We begin with an 87-residue minibinder lying against its target, a hydrogenase expression/formation protein.

The starting design: MADENVLGNPDLLLEAFAEIGEKFLRILRRRGADFSEEDLEEVLLELMREVVPERYLEEFIEQDLHYLMRFARRGIYRQRRREAARQ

The target: MSKAIKRLTNDLGYPLLDAASYDDFASAKGERVVFLTGDPVKNLETDDVAAILPELVQAFQYRFKPAVVDRAIEQSLRERYDVWPTPSLLFLRDGALIGAVPKVREWPDYLSEIKSILDRPQPATAQ

The predicted pose of the binder on its target:
Amino acid sequence: MSKAIKRLTNDLGYPLLDAASYDDFASAKGERVVFLTGDPVKNLETDDVAAILPELVQAFQYRFKPAVVDRAIEQSLRERYDVWPTPSLLFLRDGALIGAVPKVREWPDYLSEIKSILDRPQPATAQ
Amino acid sequence: MADENVLGNPDLLLEAFAEIGEKFLRILRRRGADFSEEDLEEVLLELMREVVPERYLEEFIEQDLHYLMRFARRGIYRQRRREAARQ
């Protein structure tokens, strides 16, 4: 893991989710963000997202809880949610994906996109 | 004190951040990435005065200037990388 990702898990205490821990975190009540990092060696944008993620959590006043996804389960989650770009931030509510922000964004775009995701009404129950 | 301010309303806070950020990015694209810390702070203070209602401005500066400085520095760093890649 890069220094930026290690800061999230080691210094800021973000869970590093593996196959055993992912479902408990993701299914918990409330909003969650899970960080699909991709390969930080191949993708310079990964560290940019890692650096901004704590600022996003702070800007939204800790409304959503963050975690980092272990690379070992990353492909299975990309398949599960049909979100393929990395790095990506996946937003969950009560266990269901409510939106994703793929790749790096400029700071104002993150704020607008995340607000839009979080402002979505309860998932429609009409079928 | 004030019963309501931009800092206590998440939507108003996010709108101010987004507007200041957009204006800063326009300046950054026009001027390039050559900002001193003092220049950056002055530019952000000018943007905050433009965007934030006067009655909330002092509190907004006190609570959020350093936060905005961090976002702006990340934007400058990314702009420098883009400029270097075009050599």

None of these binders was made or assayed, so every structure and outcome is a prediction.

The binder rested on its first and third helices. The first laid hydrophobic side chains against the target's Ala59, Phe60, Pro108 and Leu111. The third reached the target's Ile52 and Trp107, and offered arginines to the target's acidic Asp48, Glu55 and Glu106. Each trial made one edit to the best binder so far, which I'll call the incumbent.

## Trial 1: Position 65

First came histidine in place of Leu65, a third-helix residue with no lasting target contact. With this edit, the prediction went, the binder may well bind less avidly, so leucine stayed. The variant could not be placed reliably on the target. Contacts don't explain this, though leucine perhaps supported the binder's own fold.

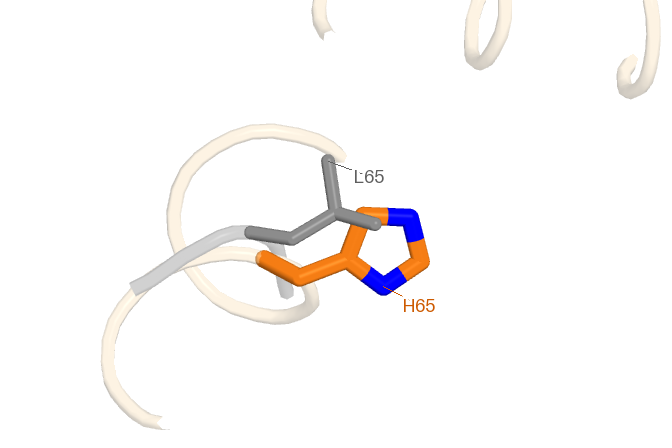
Histidine (orange) in place of Leu65 (gray), overlaid on the incumbent's pose, with no target residue (blue in other close-ups) near enough to draw. Here and below, any dashes link polar atoms that lie close in one sampled model; the text counts only contacts that most of the models share.

## Trial 2: Position 74

Next came phenylalanine in place of Arg74, on the third helix. The arginine touched the target's Ala51, hydrogen-bonded to its backbone and formed a salt bridge with target Glu55. The predicted affinity far exceeded the incumbent's, and the edit was carried forward.

The ring lay against the target's Asp48 and Ile52, while binder Pro10 reached target Gln61 and binder Phe24 reached target Trp107. Covering the hydrophobic isoleucine was probably worth more than polar bonds that had to compete with water.

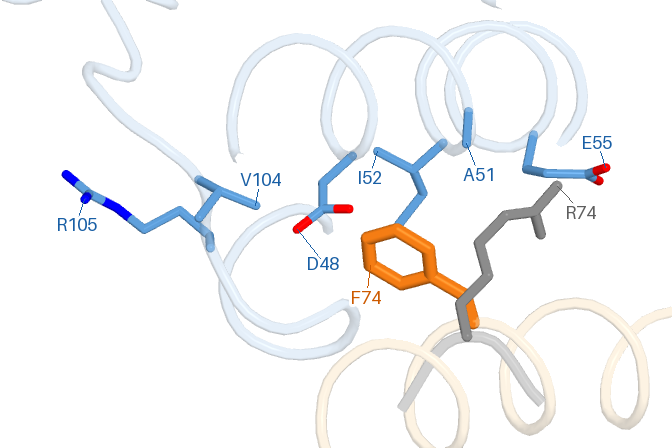
Phenylalanine in place of Arg74, with target Asp48, Ala51, Ile52 and Glu55.

## Trial 3: Position 24

On the first helix, tryptophan in place of Phe24 enlarged a ring that now touched target Trp107. This mutant was expected to bind far less avidly than the incumbent, and was dropped. Its placement was uncertain; the bulkier ring may not have fitted.

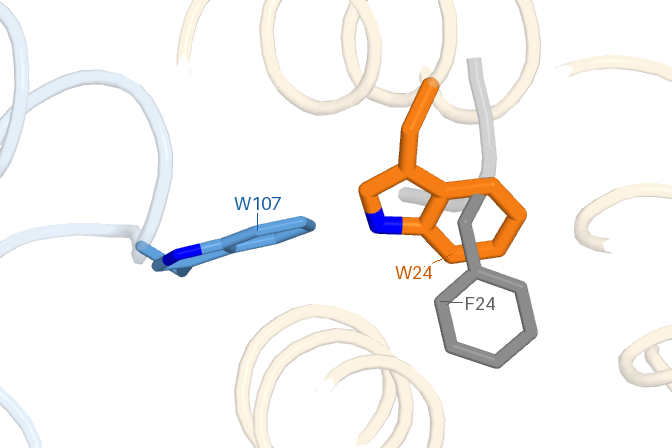
Tryptophan in place of Phe24, beside target Trp107.

## Trial 4: Position 29

Further along, phenylalanine in place of Arg29 changed a residue without consistent target contact. The verdict on predicted binding was about even, and the incumbent stood. Phenylalanine found no regular partner either, presumably because this position lay outside the interface.

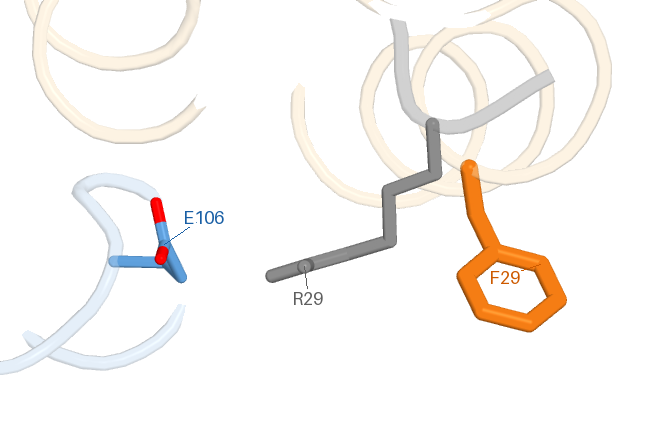
Phenylalanine in place of Arg29, with target Glu106.

## Trial 5: Position 78

Now consider methionine in place of Arg78, which rested on the target's Val104 and formed salt bridges with its Asp48 and Glu106. The edit was predicted to render the binder less potent at binding, so arginine remained.

Methionine kept the valine contact but neither bridge, and the contacts of binder Pro10 and Phe24 disappeared. Despite a new backbone hydrogen bond between binder Phe71 and target Trp107, the positive charge seemed to be missed.

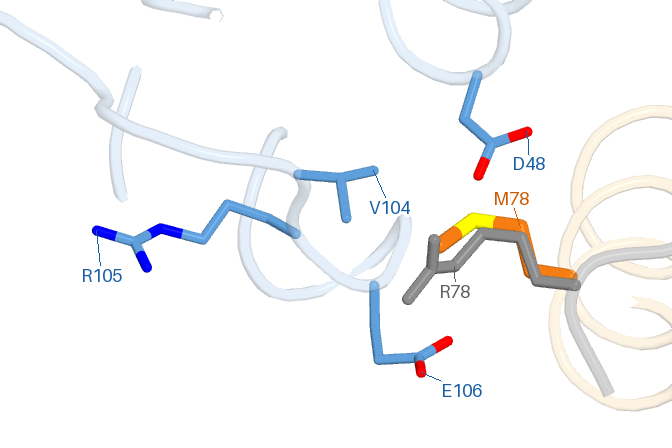
Methionine in place of Arg78, with target Asp48, Val104 and Glu106.

## Trial 6: Position 21

Alanine in place of Gly21 added a methyl group where the first helix just grazed the target's Trp107 and Pro108. With it, the binder was predicted to bind far less avidly, and glycine stayed. No dependable bound arrangement emerged. The helix may have passed too close to the target to admit a side chain.

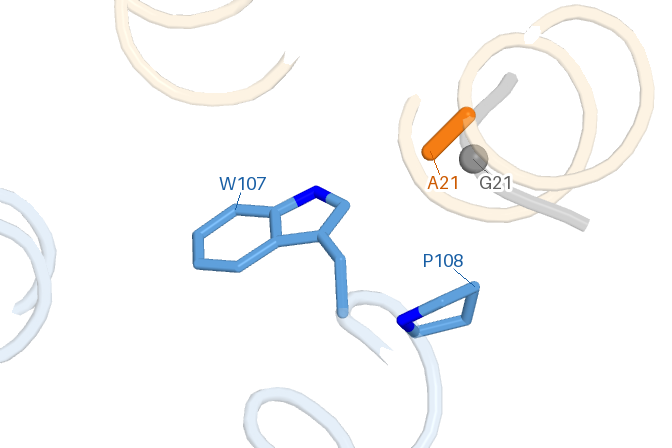
Alanine in place of Gly21, with target Trp107 and Pro108.

## Trial 7: Position 70

Then came valine in place of Arg70, which lay along target Glu55, paired with its charge and hydrogen-bonded to target Gln58. The computed affinity trailed the incumbent's by a wide margin, and the edit was set aside.

Valine still touched the glutamate but could make neither polar bond, which likely explains much of the loss. Binder Pro10 and Phe24 also lost their contacts.

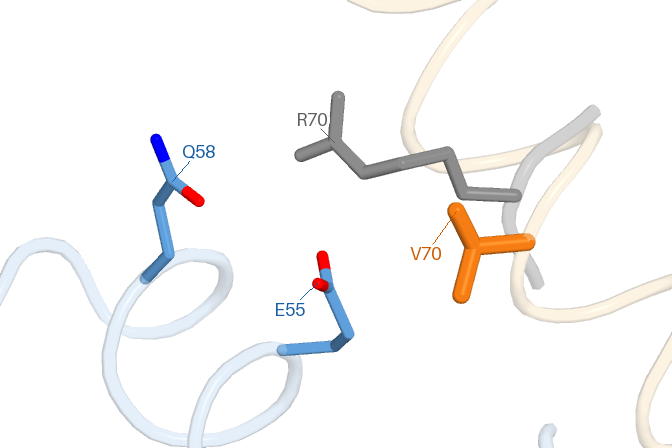
Valine in place of Arg70, with target Glu55 and Gln58.

## Trial 8: Position 14

Methionine in place of Leu14 lengthened a first-helix side chain that sat against target Phe60. The mutant was expected to bind less avidly than the incumbent, and was not kept.

Yet methionine touched more, reaching the target's Ala59, Phe60 and Leu111. The contacts alone don't account for the result; perhaps ordering a more flexible chain carried a cost.

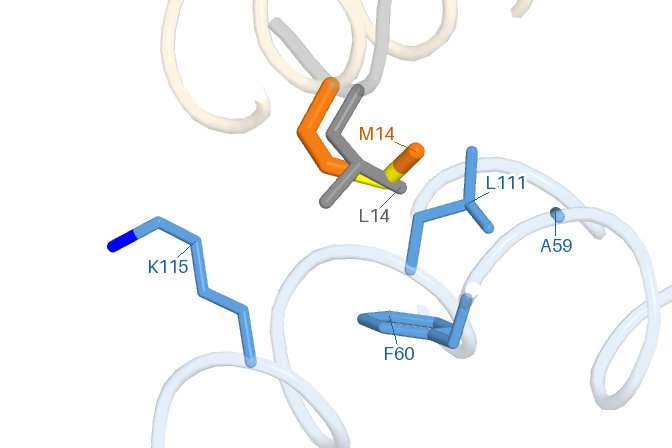
Methionine in place of Leu14, with target Ala59, Phe60 and Leu111.

## Trial 9: Position 81

Late in the third helix came proline in place of Arg81, which touched target Leu44 and formed a salt bridge with target Asp48. The verdict on predicted binding was a large regression, and the incumbent stood. The variant's position on the target was unresolved. Proline removed the charge and, lacking a backbone amide hydrogen, may also have disrupted the helix.

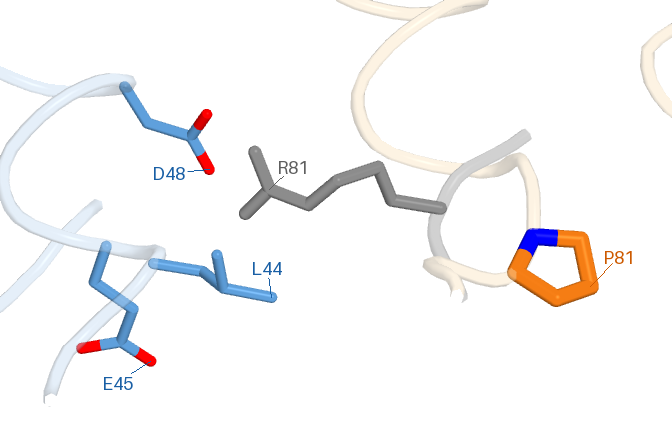
Proline in place of Arg81, overlaid on the incumbent's pose, with target Leu44, Glu45 and Asp48.

## Trial 10: Position 25

Arginine in place of Leu25 brought a charge to where the first helix leaned on the target's Glu106 and Pro108. It was predicted to render the binder far less potent at binding, so leucine stayed. No reliable pose was found. Despite the nearby glutamate, this spot apparently called for nonpolar packing.

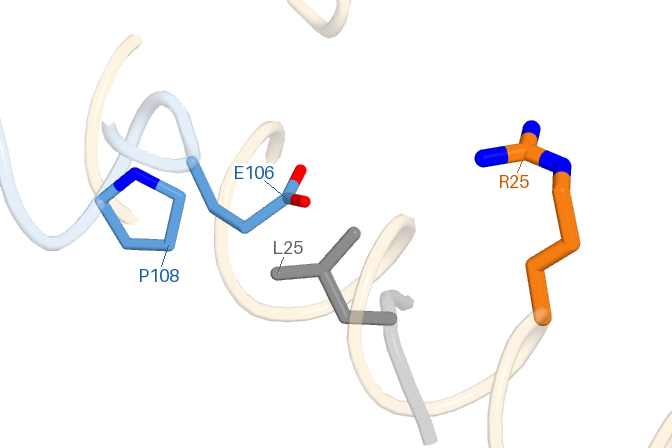
Arginine in place of Leu25, overlaid on the incumbent's pose, with target Glu106 and Pro108.

## Trial 11: Position 71

Valine in place of Phe71 shrank a third-helix residue that touched the target's Ile52, Glu55, Leu56, Ala59 and Trp107. With this edit, the binder was predicted to bind far more avidly, and it became the incumbent.

Valine kept only target Glu55 and Trp107. Elsewhere, though, binder Leu14, Phe17 and Tyr67 gained contacts with target Lys115, Ala59 and Trp107, respectively, while binder Phe24 left that tryptophan. My reading is that the large ring had kept its neighbours from settling onto the target.

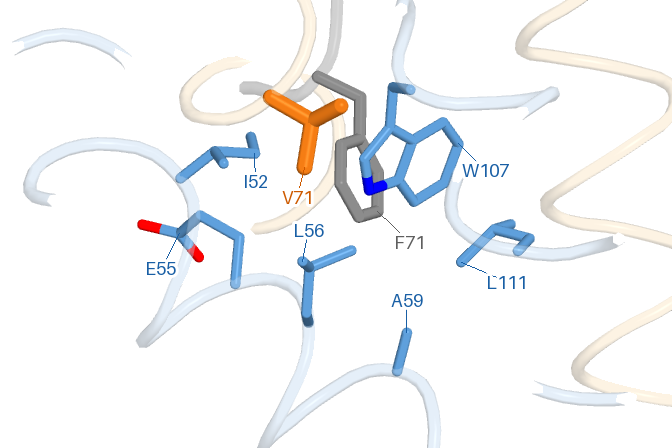
Valine in place of Phe71, with target Ile52, Glu55, Leu56, Ala59 and Trp107.

## Trial 12: Position 25

Next was lysine in place of Leu25, which now rested on target Glu106. The modelled affinity fell far short of the incumbent's, and leucine again stayed. Like the arginine variant, this one could not be placed with confidence, suggesting that long, positive side chains suited the site poorly.

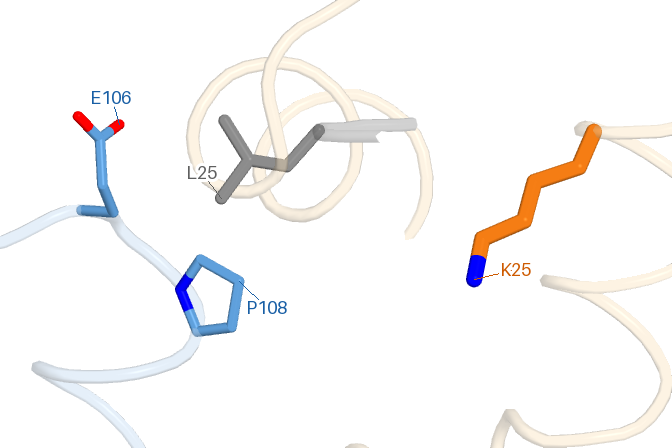
Lysine in place of Leu25, overlaid on the incumbent's pose, with target Glu106 and Pro108.

## Trial 13: Position 74

Methionine in place of Phe74 exchanged the ring covering the target's Asp48, Ala51 and Ile52 for a flexible chain. The mutant was expected to bind about as the incumbent did, so phenylalanine remained. Methionine lay against the target's Ala51, Ile52 and Glu55; either hydrophobic residue seemed able to cover this patch.

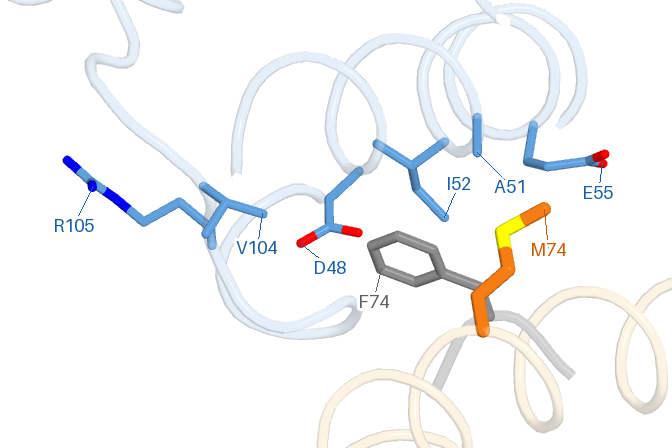
Methionine in place of Phe74, with target Asp48, Ala51, Ile52 and Glu55.

## Trial 14: Position 67

Now take methionine in place of Tyr67, on the third helix. Tyrosine touched the target's Glu55, Gln58, Ala59 and Trp107, and hydrogen-bonded to the backbone of that glutamate and alanine. The verdict on predicted binding was an improvement, and this variant became the incumbent.

Methionine kept the same packing partners without the hydrogen bonds. Binder Phe17 gained a backbone hydrogen bond to target Trp107, while binder Leu14 left target Leu111 and Lys115. A pliable, nonpolar chain may simply have fitted better.

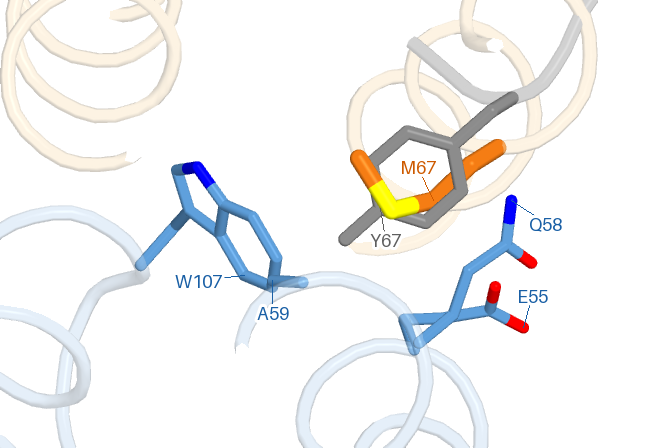
Methionine in place of Tyr67, with target Glu55, Gln58, Ala59 and Trp107.

## Trial 15: Position 66

Next door, aspartate in place of His66 altered a residue with no persistent target contact. It was predicted to leave the binder about equally potent at binding, and was not adopted. Aspartate also stayed clear of the target, probably explaining why its charge mattered little.

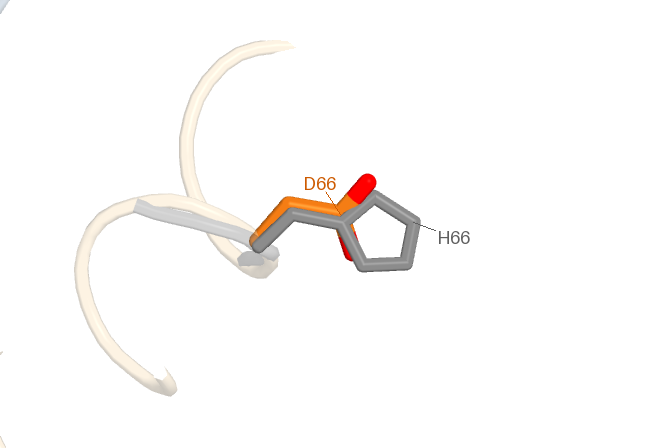
Aspartate in place of His66, with no target residue near enough to draw.

## Trial 16: Position 67

Threonine in place of Met67 shortened the chain spanning the target's Glu55, Gln58, Ala59 and Trp107. With threonine, the binder was expected to bind less avidly, so methionine stayed.

Threonine hydrogen-bonded to target Gln58, but binder Arg70 lost its own bond to that residue, and methionine's packing was gone. The small polar group likely left too much surface uncovered.

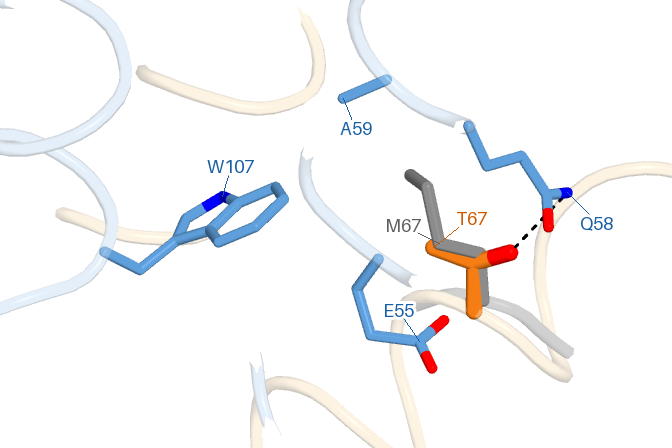
Threonine in place of Met67, with target Glu55, Gln58, Ala59 and Trp107.

## Trial 17: Position 22

Aspartate in place of Glu22 trimmed a first-helix residue resting on target Pro108. The predicted affinity roughly equalled the incumbent's, and glutamate remained. Aspartate only brushed the proline, so that contact apparently contributed little.

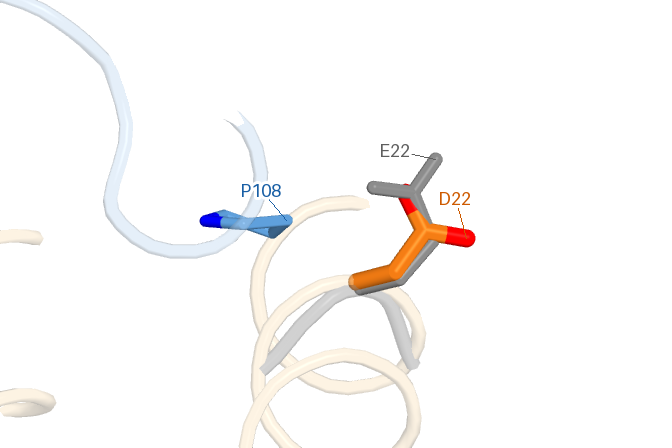
Aspartate in place of Glu22, beside target Pro108.

## What the predictions favored

The best design carried phenylalanine in place of Arg74, valine in place of Phe71 and methionine in place of Tyr67. Its predicted binding ranked far above the start's, with a confidently modelled interface.

Its sequence: MADENVLGNPDLLLEAFAEIGEKFLRILRRRGADFSEEDLEEVLLELMREVVPERYLEEFIEQDLHMLMRVARFGIYRQRRREAARQ

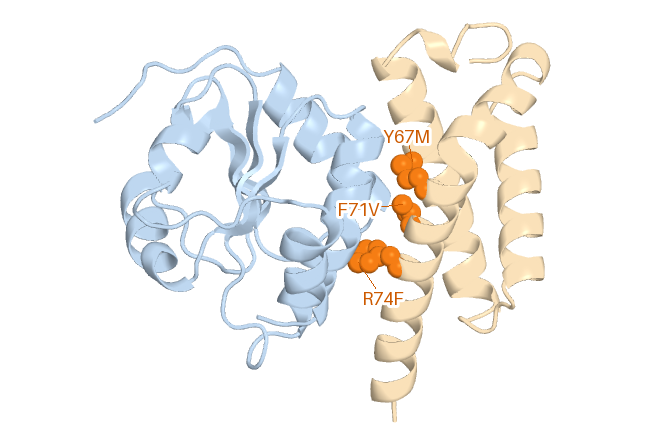
The final complex, with the target pale blue, the binder pale orange and the side chains that differ from the start as orange spheres.

So what did this target want? The predictions favored a hydrophobic stretch on the binder's third helix, sized to fit: methionine at 67, compact valine at 71, and phenylalanine or methionine at 74. Alongside it, they favored binder Arg70 facing target Glu55, and binder Arg78 between target Asp48 and Glu106. Binder Arg81 also paired with target Asp48, although the proline trial could not separate charge from helix shape.

On the binder's first helix, they favored leucine at 14 and 25, glycine at 21, and phenylalanine over tryptophan at 24. Binder positions 22, 29 and 66 tolerated the edits tried. The things to avoid, by these predictions, were positive charge at 25, proline at 81, loss of the arginines at 70 and 78, a short polar residue at 67, and excess bulk facing the target's Trp107.